# Designing a minibinder for a bacterial PIN domain protein

The target is a bacterial PIN domain protein, with this sequence: MLIYLDNCCFNRPFDNQSQLKIEVESKAKLLIQAKILNKEYELCWSYMLDYENSINPFTDRKNRISKWKQLSSVNCDKKNKAIIEISKGLLEKGLKIKDSVHVACAIYCKCEYFITTDMGILNKKVDDIKIVDPLEFIRRENL

The starting minibinder is: QRLEELMEEFREAISEYRSLRGSRIFEESSNRLLELVVEAVEEAEDDDDEDEEDVEFYLEVLLEMFEDQMEDYEEAARRQ

This is the structural model for those sequences.
């Protein structure tokens, strides 16, 4: 099964509050990462994840994310017009332009799930791919 | 010509954030972003028959990406 992780799913967020929700989300992210390491799920990578990582000035976070690229089995590594066309449909559903391209890459590569903690993505009615937060992924997959 | 105007607008937007932030972390991030913008423009000029619209689309993507990361960096800076 091929899954796409939004950039926020690779690292613990910069958190200005200590909340139980954020700790539970972080543990869910780690479980998903462990399942990828054990090859129970295949990881999809993309040029959009490369863009976000390349402008990250925090070396430890950047290096952690770069290691996940090496574990991916599918890499959407070239921009093309099909992805832009998918993105335009997602913009009409109210996604921000950056998010629409991330989700479009996942759809183009035929990922089963798009996993994110971004409510701006989770709150939209996107039917072309299963968009879930890390906890909902664990629930649906009985992990 | 149109692409040159967009490039200048993008550089001005980045410069405004650099001035407001005043940190080396933000400066490094903005320099890397400018490198990506140049690469996107150069790839469009070399690769195919498009396409100012596609270049403009990805420039908007890159700008939004930068803005989101600046918010994250501001939160991190406040905790340090």
């Amino acid at each position: 099964m091929l899954i796409y992780l939004d950039n926020c799913c690779f690292n613990r967020p910069f958190d200005n509050q200590s909340q139980l929700k954020i700790e539970v989300e972080s543990k869910a992210k780690l479980l998903i990462q462990a399942k990828i390491l054990n090859k129970e799920y295949e990881l999809c990578w993309s040029y959009m994840l490369d863009y976000e990582n390349s402008i990250n000035p925090f070396t430890d976070r950047k290096n952690r994310i770069s290691k996940w690229k090496q574990l991916s089995s599918v890499n959407c590594d070239k921009k093309n017009k099909a992805i832009i066309e998918i993105s335009k449909g997602l913009l009409e559903k109210g996604l921000k332009i950056k998010d629409s391209v991330h989700v479009a890459c996942a759809i183009y590569c035929k990922c089963e799930y798009f996993i994110t903690t971004d409510m701006g993505i989770l709150n939209k009615k996107v039917d072309d791919i299963k968009i879930v937060d890390p906890l909902e992924f664990i629930r649906r997959e009985n992990l | 010509q149109r692409l040159e105007e967009l490039m200048e607008e993008f550089r001005e937007a980045i410069s405004e954030y650099r001035s407001l932030r005043g940190s080396r972390i933000f400066e490094e991030s903005s320099n890397r972003l400018l490198e990506l913008v140049v690469e996107a423009v150069e790839e469009a000029e070399d690769d195919d028959d498009e396409d100012e619209e596609d270049v403009e689309f990805y420039l908007e993507v890159l700008l939004e990406m930068f803005e989101d990361q600046m918010e994250d960096y501001e939160e991190a800076a406040r905790r340090q």

All structures here are computed, so every effect on binding is a prediction rather than a measurement.

## Step 1: S to T at position 29, M to I at 65, D to E at 72

The starting design is our first template. Its S29, in helix 2, hydrogen-bonds to the backbone of target I55. In helix 3, M65 rests against target M48, Y51, E52, I55 and K98, while D72 has no lasting partner. Keep or toss these swaps, binding-wise?

Keep; predicted binding improves, and this becomes the template. T29 trades the hydrogen bond for packing on target I55, and I65 retains the old partners except M48. E72 reaches target F58 and forms a salt bridge with target R61, while binder Q69 gains a hydrogen bond to target E52. Glutamate's extra length may help, but no swap can be credited alone.

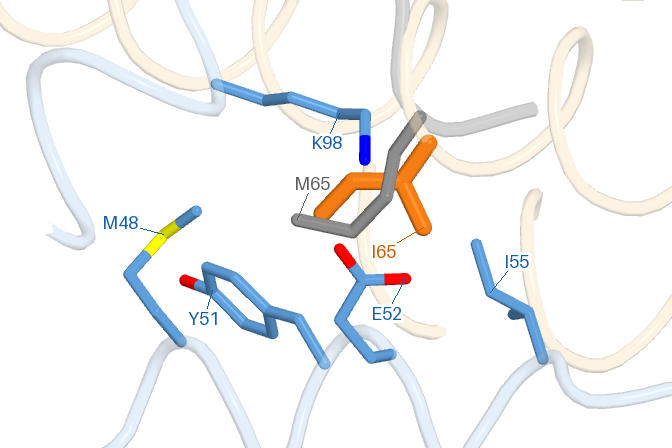
M to I at position 65, with the old side chain gray, the new one orange, and target M48, Y51, E52, I55 and K98 blue. Each close-up shows one of several predicted models, with close polar atoms joined by dashes; the text follows the consensus of the predictions, so the two can differ.

## Step 2: I to N at position 25

Binder I25, in helix 2, leans on target P57. Is the variant predicted to hold on as well as before?

Yes, and even better, so it becomes the template. N25 hydrogen-bonds to the backbone of target P57. A small amide probably suits this exposed loop backbone better than a hydrocarbon does.

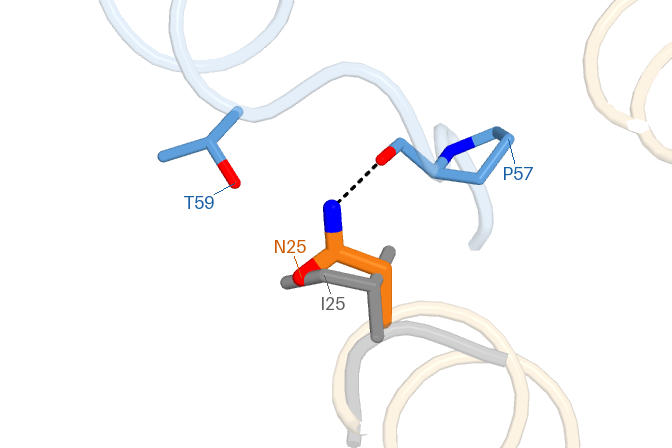
I to N at position 25, beside target P57 and T59.

## Step 3: Y to W at position 58, E to Q at 64, M to W at 70

In helix 3, binder Y58 hydrogen-bonds to target Y47 and packs against Y47, K79 and I84. Binder E64 lies along target K96, I97 and K98, and binder M70 touches target P57. Is predicted affinity enhanced over the template?

No, it is greatly diminished. W58 gains target V101 but loses Y47 entirely, while Q64 and W70 keep the old contacts. Losing the tyrosine hydroxyl, or the negative charge beside the target's lysines, could each contribute.

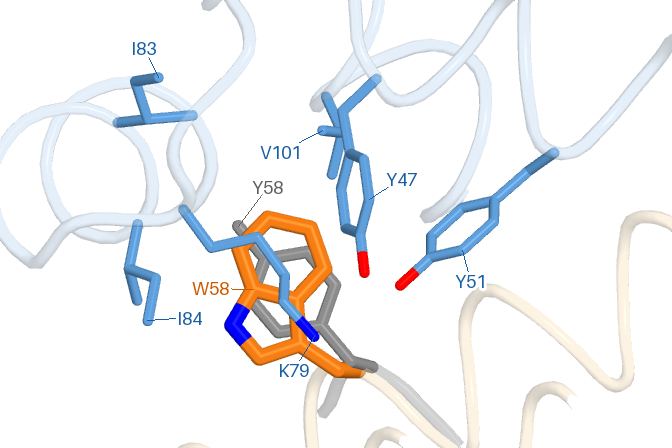
Y to W at position 58, among target Y47, K79, I84 and V101.

## Step 4: L to R at position 33

Binder L33, in helix 2, sits against target I55. Is this swap predicted to be favourable or unfavourable?

Strongly unfavourable. R33 still touches target I55, but binder I65 no longer does, and binder Q69 loses a hydrogen bond to target E52. A long, charged side chain probably disturbs this hydrophobic cluster.

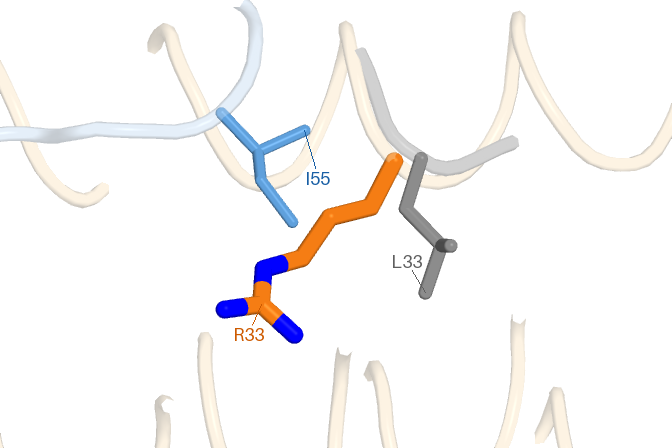
L to R at position 33, next to target I55.

## Step 5: D to W at position 68

Binder D68, in helix 3, forms salt bridges with target K96 and K98. Keep or toss?

Toss; predicted binding worsens sharply. W68 lies against the same lysines but cannot balance their charge, which is the likely cost. Binder Q69 also loses a hydrogen bond to target E52.

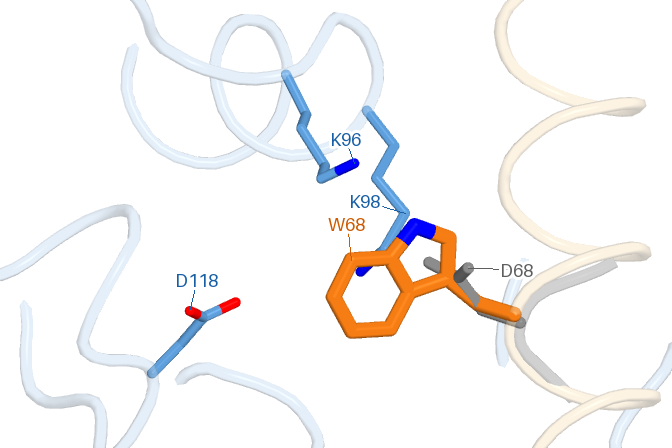
D to W at position 68, near target K96, K98 and D118.

## Step 6: D to W at position 54, Q to Y at 69, Y to D at 73

Along helix 3, binder D54 pairs with target K81 and touches I84. Binder Q69 hydrogen-bonds to both the side chain and backbone of target E52 and touches P57. Binder Y73 covers target P57 and F58. Does the modelled variant hold on as well?

No, far less well. W54 forfeits the salt bridge, D73 only grazes target F58, and binder Y58 loses target Y47 and I84. Y69 spreads across target E52 and I55 through F58, but hydrogen-bonds only to the E52 backbone. Any of these changes could matter.

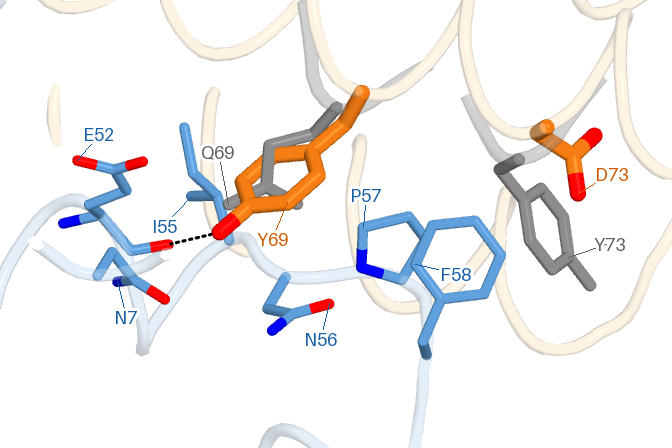
Q to Y at position 69 and Y to D at 73, with target E52, I55, P57 and F58.

## Step 7: T to Q at position 29, V to P at 61, F to L at 66

Binder T29 touches target I55, which binder F66 only brushes. Binder V61, within helix 3, nestles against target M48, I97 and K98. Does computed affinity rise?

No, it falls steeply, and the variant cannot be placed reliably on the target. Proline lacks the backbone NH that a helix needs, making it a plausible but unisolated cause.

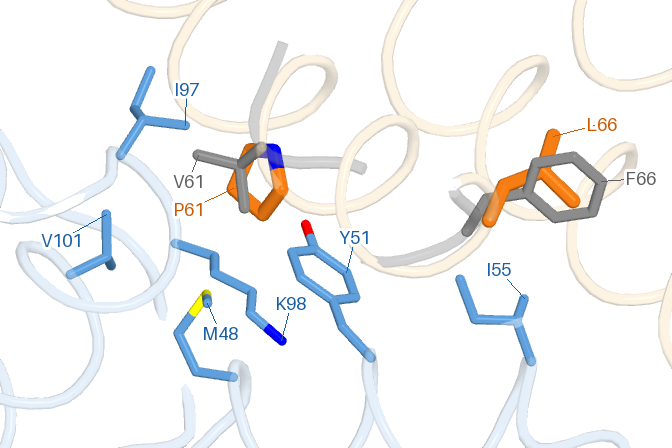
V to P at position 61 and F to L at 66, overlaid on the template's pose near target M48, I55, I97 and K98.

## Step 8: Y to F at position 17, R to I at 21, R to V at 32, A to K at 77

Binder R32, in helix 2, packs against target S54 and I55. The binder's loop residues Y17 and R21, and A77 in helix 3, make no regular target contact. Are these swaps favourable or unfavourable in the model?

Favourable, and this becomes the template. V32 keeps the same partners and the others stay off the interface, so the contacts do not explain the gain. Removing positive charge near target K62, which lay close to binder R32 in the starting design, may contribute.

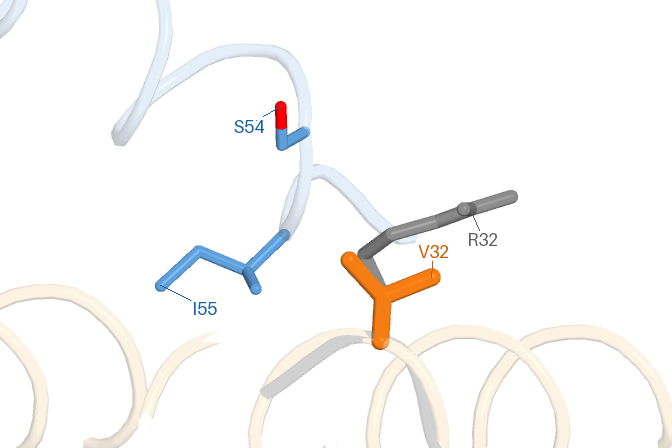
R to V at position 32, beside target S54 and I55.

## Step 9: T to L at position 29, D to Y at 54, Q to Y at 69, M to L at 70

Binder T29, D54, Q69 and M70 engage target I55, K81, E52 and P57 respectively. Keep or toss?

Toss; predicted binding is much worse. L29 stays on target I55 and Y69 packs broadly, but Y54 loses its salt bridge and L70 leaves the target. Binder N25 loses its bond to target P57. New salt bridges from binder E39 and E50 to target K79 and K81 apparently cannot compensate.

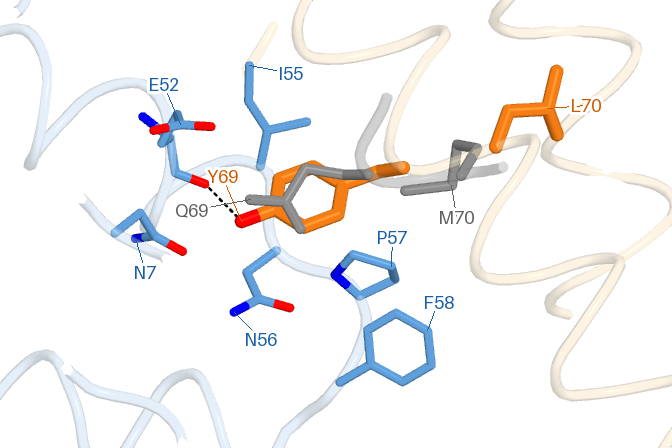
Q to Y at position 69 and M to L at 70, with target E52, I55, P57 and F58.

## Step 10: I to V at position 14, T to L at 29, Q to Y at 69

Binder I14, in helix 1, is off the interface, while T29 meets target I55 and Q69 bonds to target E52. Is the predicted hold as good as before?

No, it is far weaker. Y69 gains a hydrogen bond to target N7 but loses the one to the E52 side chain. L29 still meets target I55, yet binder V32 slips off it, and binder N25 loses its bond to target P57. The bulkier residues may be displacing helix 2.

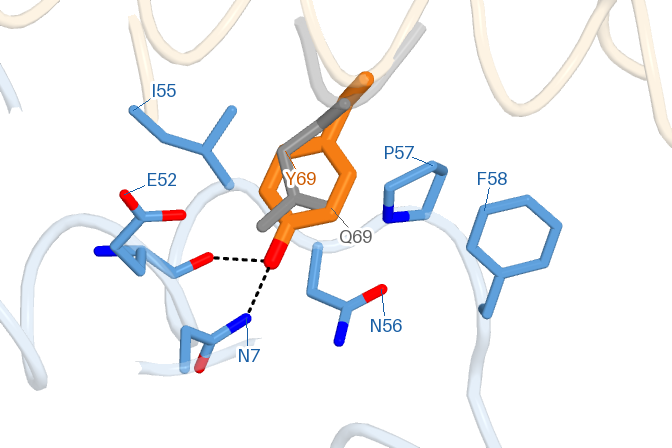
Q to Y at position 69, with target N7, E52, I55 and P57.

## Step 11: V to F at position 32, F to V at 57, E to D at 64, Q to R at 69

Binder V32 touches target S54 and I55, and binder F57 covers target I84, I97 and V101. Binder E64 hydrogen-bonds to the backbone of target I97 and K98, and binder Q69 to target E52. Is predicted affinity enhanced?

No, it is severely diminished, with no trustworthy bound arrangement. Shortening the side chains at 57 and 64 may remove important anchors, though the swaps cannot be separated.

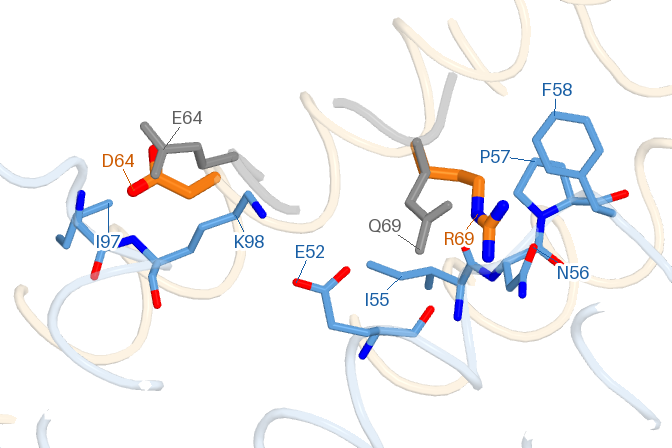
Q to R at position 69 and E to D at 64, overlaid on the template's pose near target E52, I97 and K98.

## Step 12: Q to Y at position 69

Binder Q69, which bonds to target E52 and touches P57, now changes alone. Is the predicted effect favourable or unfavourable?

Very unfavourable. Y69 packs widely but loses the hydrogen bond to the target's E52 side chain. Binder M70 and Y73 lose target P57, and binder A76 loses target F58. The ring seems to gain contact at its neighbours' expense, and this swap may account for part of the losses in steps 6, 9 and 10.

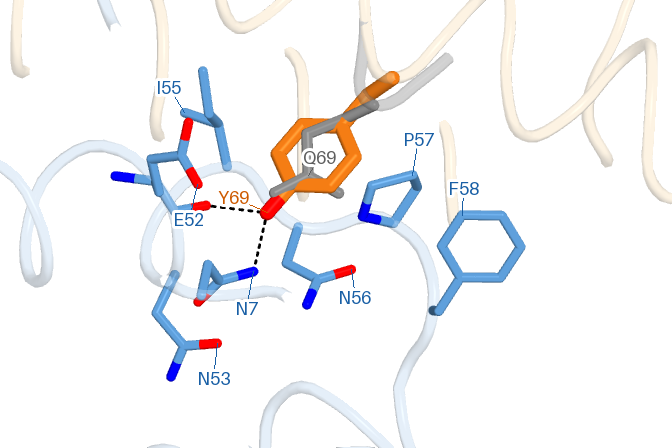
Q to Y at position 69, with target E52, I55, N56, P57 and F58.

## Step 13: R to N at position 18, Q to Y at 69, E to L at 74

Binder R18, in a loop, and E74, in helix 3, have no consistent target partner, while Q69 bonds to target E52. Keep or toss?

Toss; computed binding drops heavily. N18 and L74 remain off the interface. Y69 reaches target N7 but again gives up the bond to the E52 side chain, consistent with step 12.

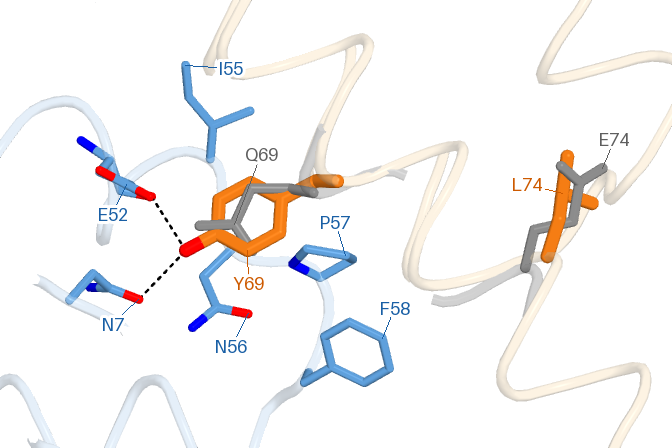
Q to Y at position 69 and E to L at 74, with target N7, E52 and P57.

## Step 14: R to N at position 18, V to A at 61, Q to Y at 69

Binder R18 is off the interface, V61 meets target M48, I97 and K98, and Q69 bonds to target E52. Should the variant hold on as well, according to the model?

No, much less well. A61 reaches only target I97, probably leaving a gap, and Y69 again drops a hydrogen bond. Alanine's own cost is unclear, since tyrosine alone suffices for a large loss.

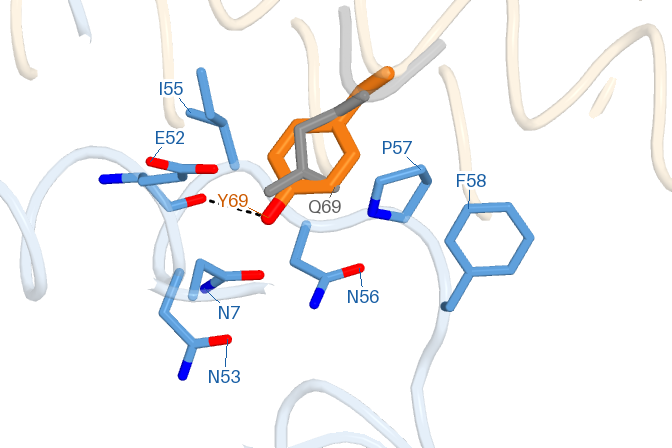
Q to Y at position 69, near target E52, I55, N56 and P57.

## Step 15: F to V at position 57, V to Y at 61, A to K at 76

In helix 3, binder F57 and V61 share target I97 within a largely hydrophobic patch, and binder A76 touches target F58. Does predicted affinity improve?

No, it is far lower, and no dependable docking emerges. Valine may underfill the site at 57 while tyrosine crowds the one at 61, but neither is tested alone.

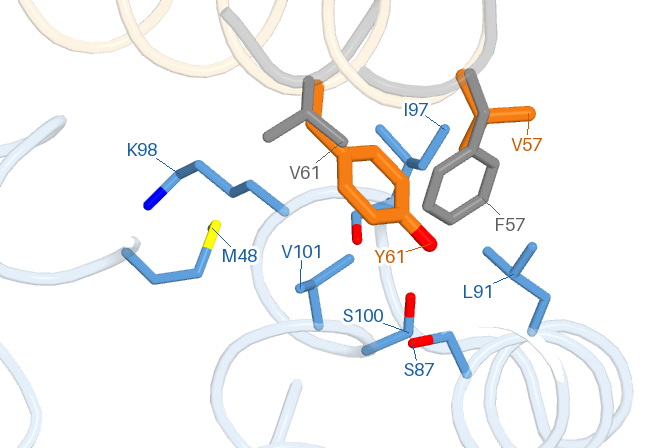
V to Y at position 61 and F to V at 57, overlaid on the template's pose near target M48, I97, K98 and V101.

## Step 16: R to N at position 18

Binder R18 sits in the loop after helix 1, without steady target contact. Is this lone swap predicted to be favourable or unfavourable?

Strongly unfavourable. N18 makes no steady contact either, so the interface offers no explanation. An effect on the binder's own fold is possible, and the swap may also have weighed on steps 13 and 14.

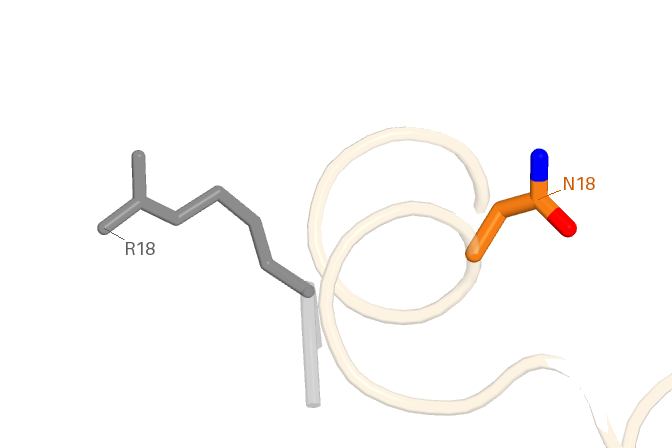
R to N at position 18, with the old binder overlaid on the new pose and no target residue near enough to draw.

## What this target wants from a binder

The best design carries the swaps from steps 1, 2 and 8. It has a confidently modelled interface and is predicted to bind far better than the start: QRLEELMEEFREAISEFRSLIGSRNFEETSNVLLELVVEAVEEAEDDDDEDEEDVEFYLEVLLEIFEDQMEEYEEAKRRQ

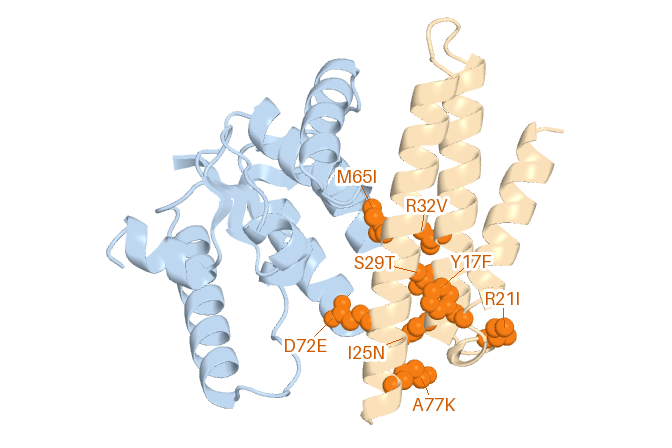
The final complex, with the target pale blue, the binder pale orange and side chains changed from the start as orange spheres.

The predictions favour a hydrophobic face on helix 3: binder F57 over target I84, I97 and V101, a compact V61 by target M48, and I65 against target Y51 and I55. Binder Y58 adds a hydrogen bond to target Y47, and binder Y73 covers target P57 and F58. From helix 2, binder T29, V32 and L33 surround target I55 with modest, uncharged side chains.

They also favour acids facing the target's basic residues: binder D54 at K81, E64 and D68 at K96 and K98, and E72 at R61. Amides suit the polar sites, with binder N25 bonding to the target's P57 backbone and T59, and binder Q69 to target E52.

Single swaps argue against arginine at binder position 33, tryptophan at 68, tyrosine at 69 and asparagine at 18. Combined swaps suggest, less firmly, avoiding aromatics at 54, a smaller residue at 57, and proline or a large size change at 61. In these models, extra bulk does not make up for lost salt bridges and hydrogen bonds.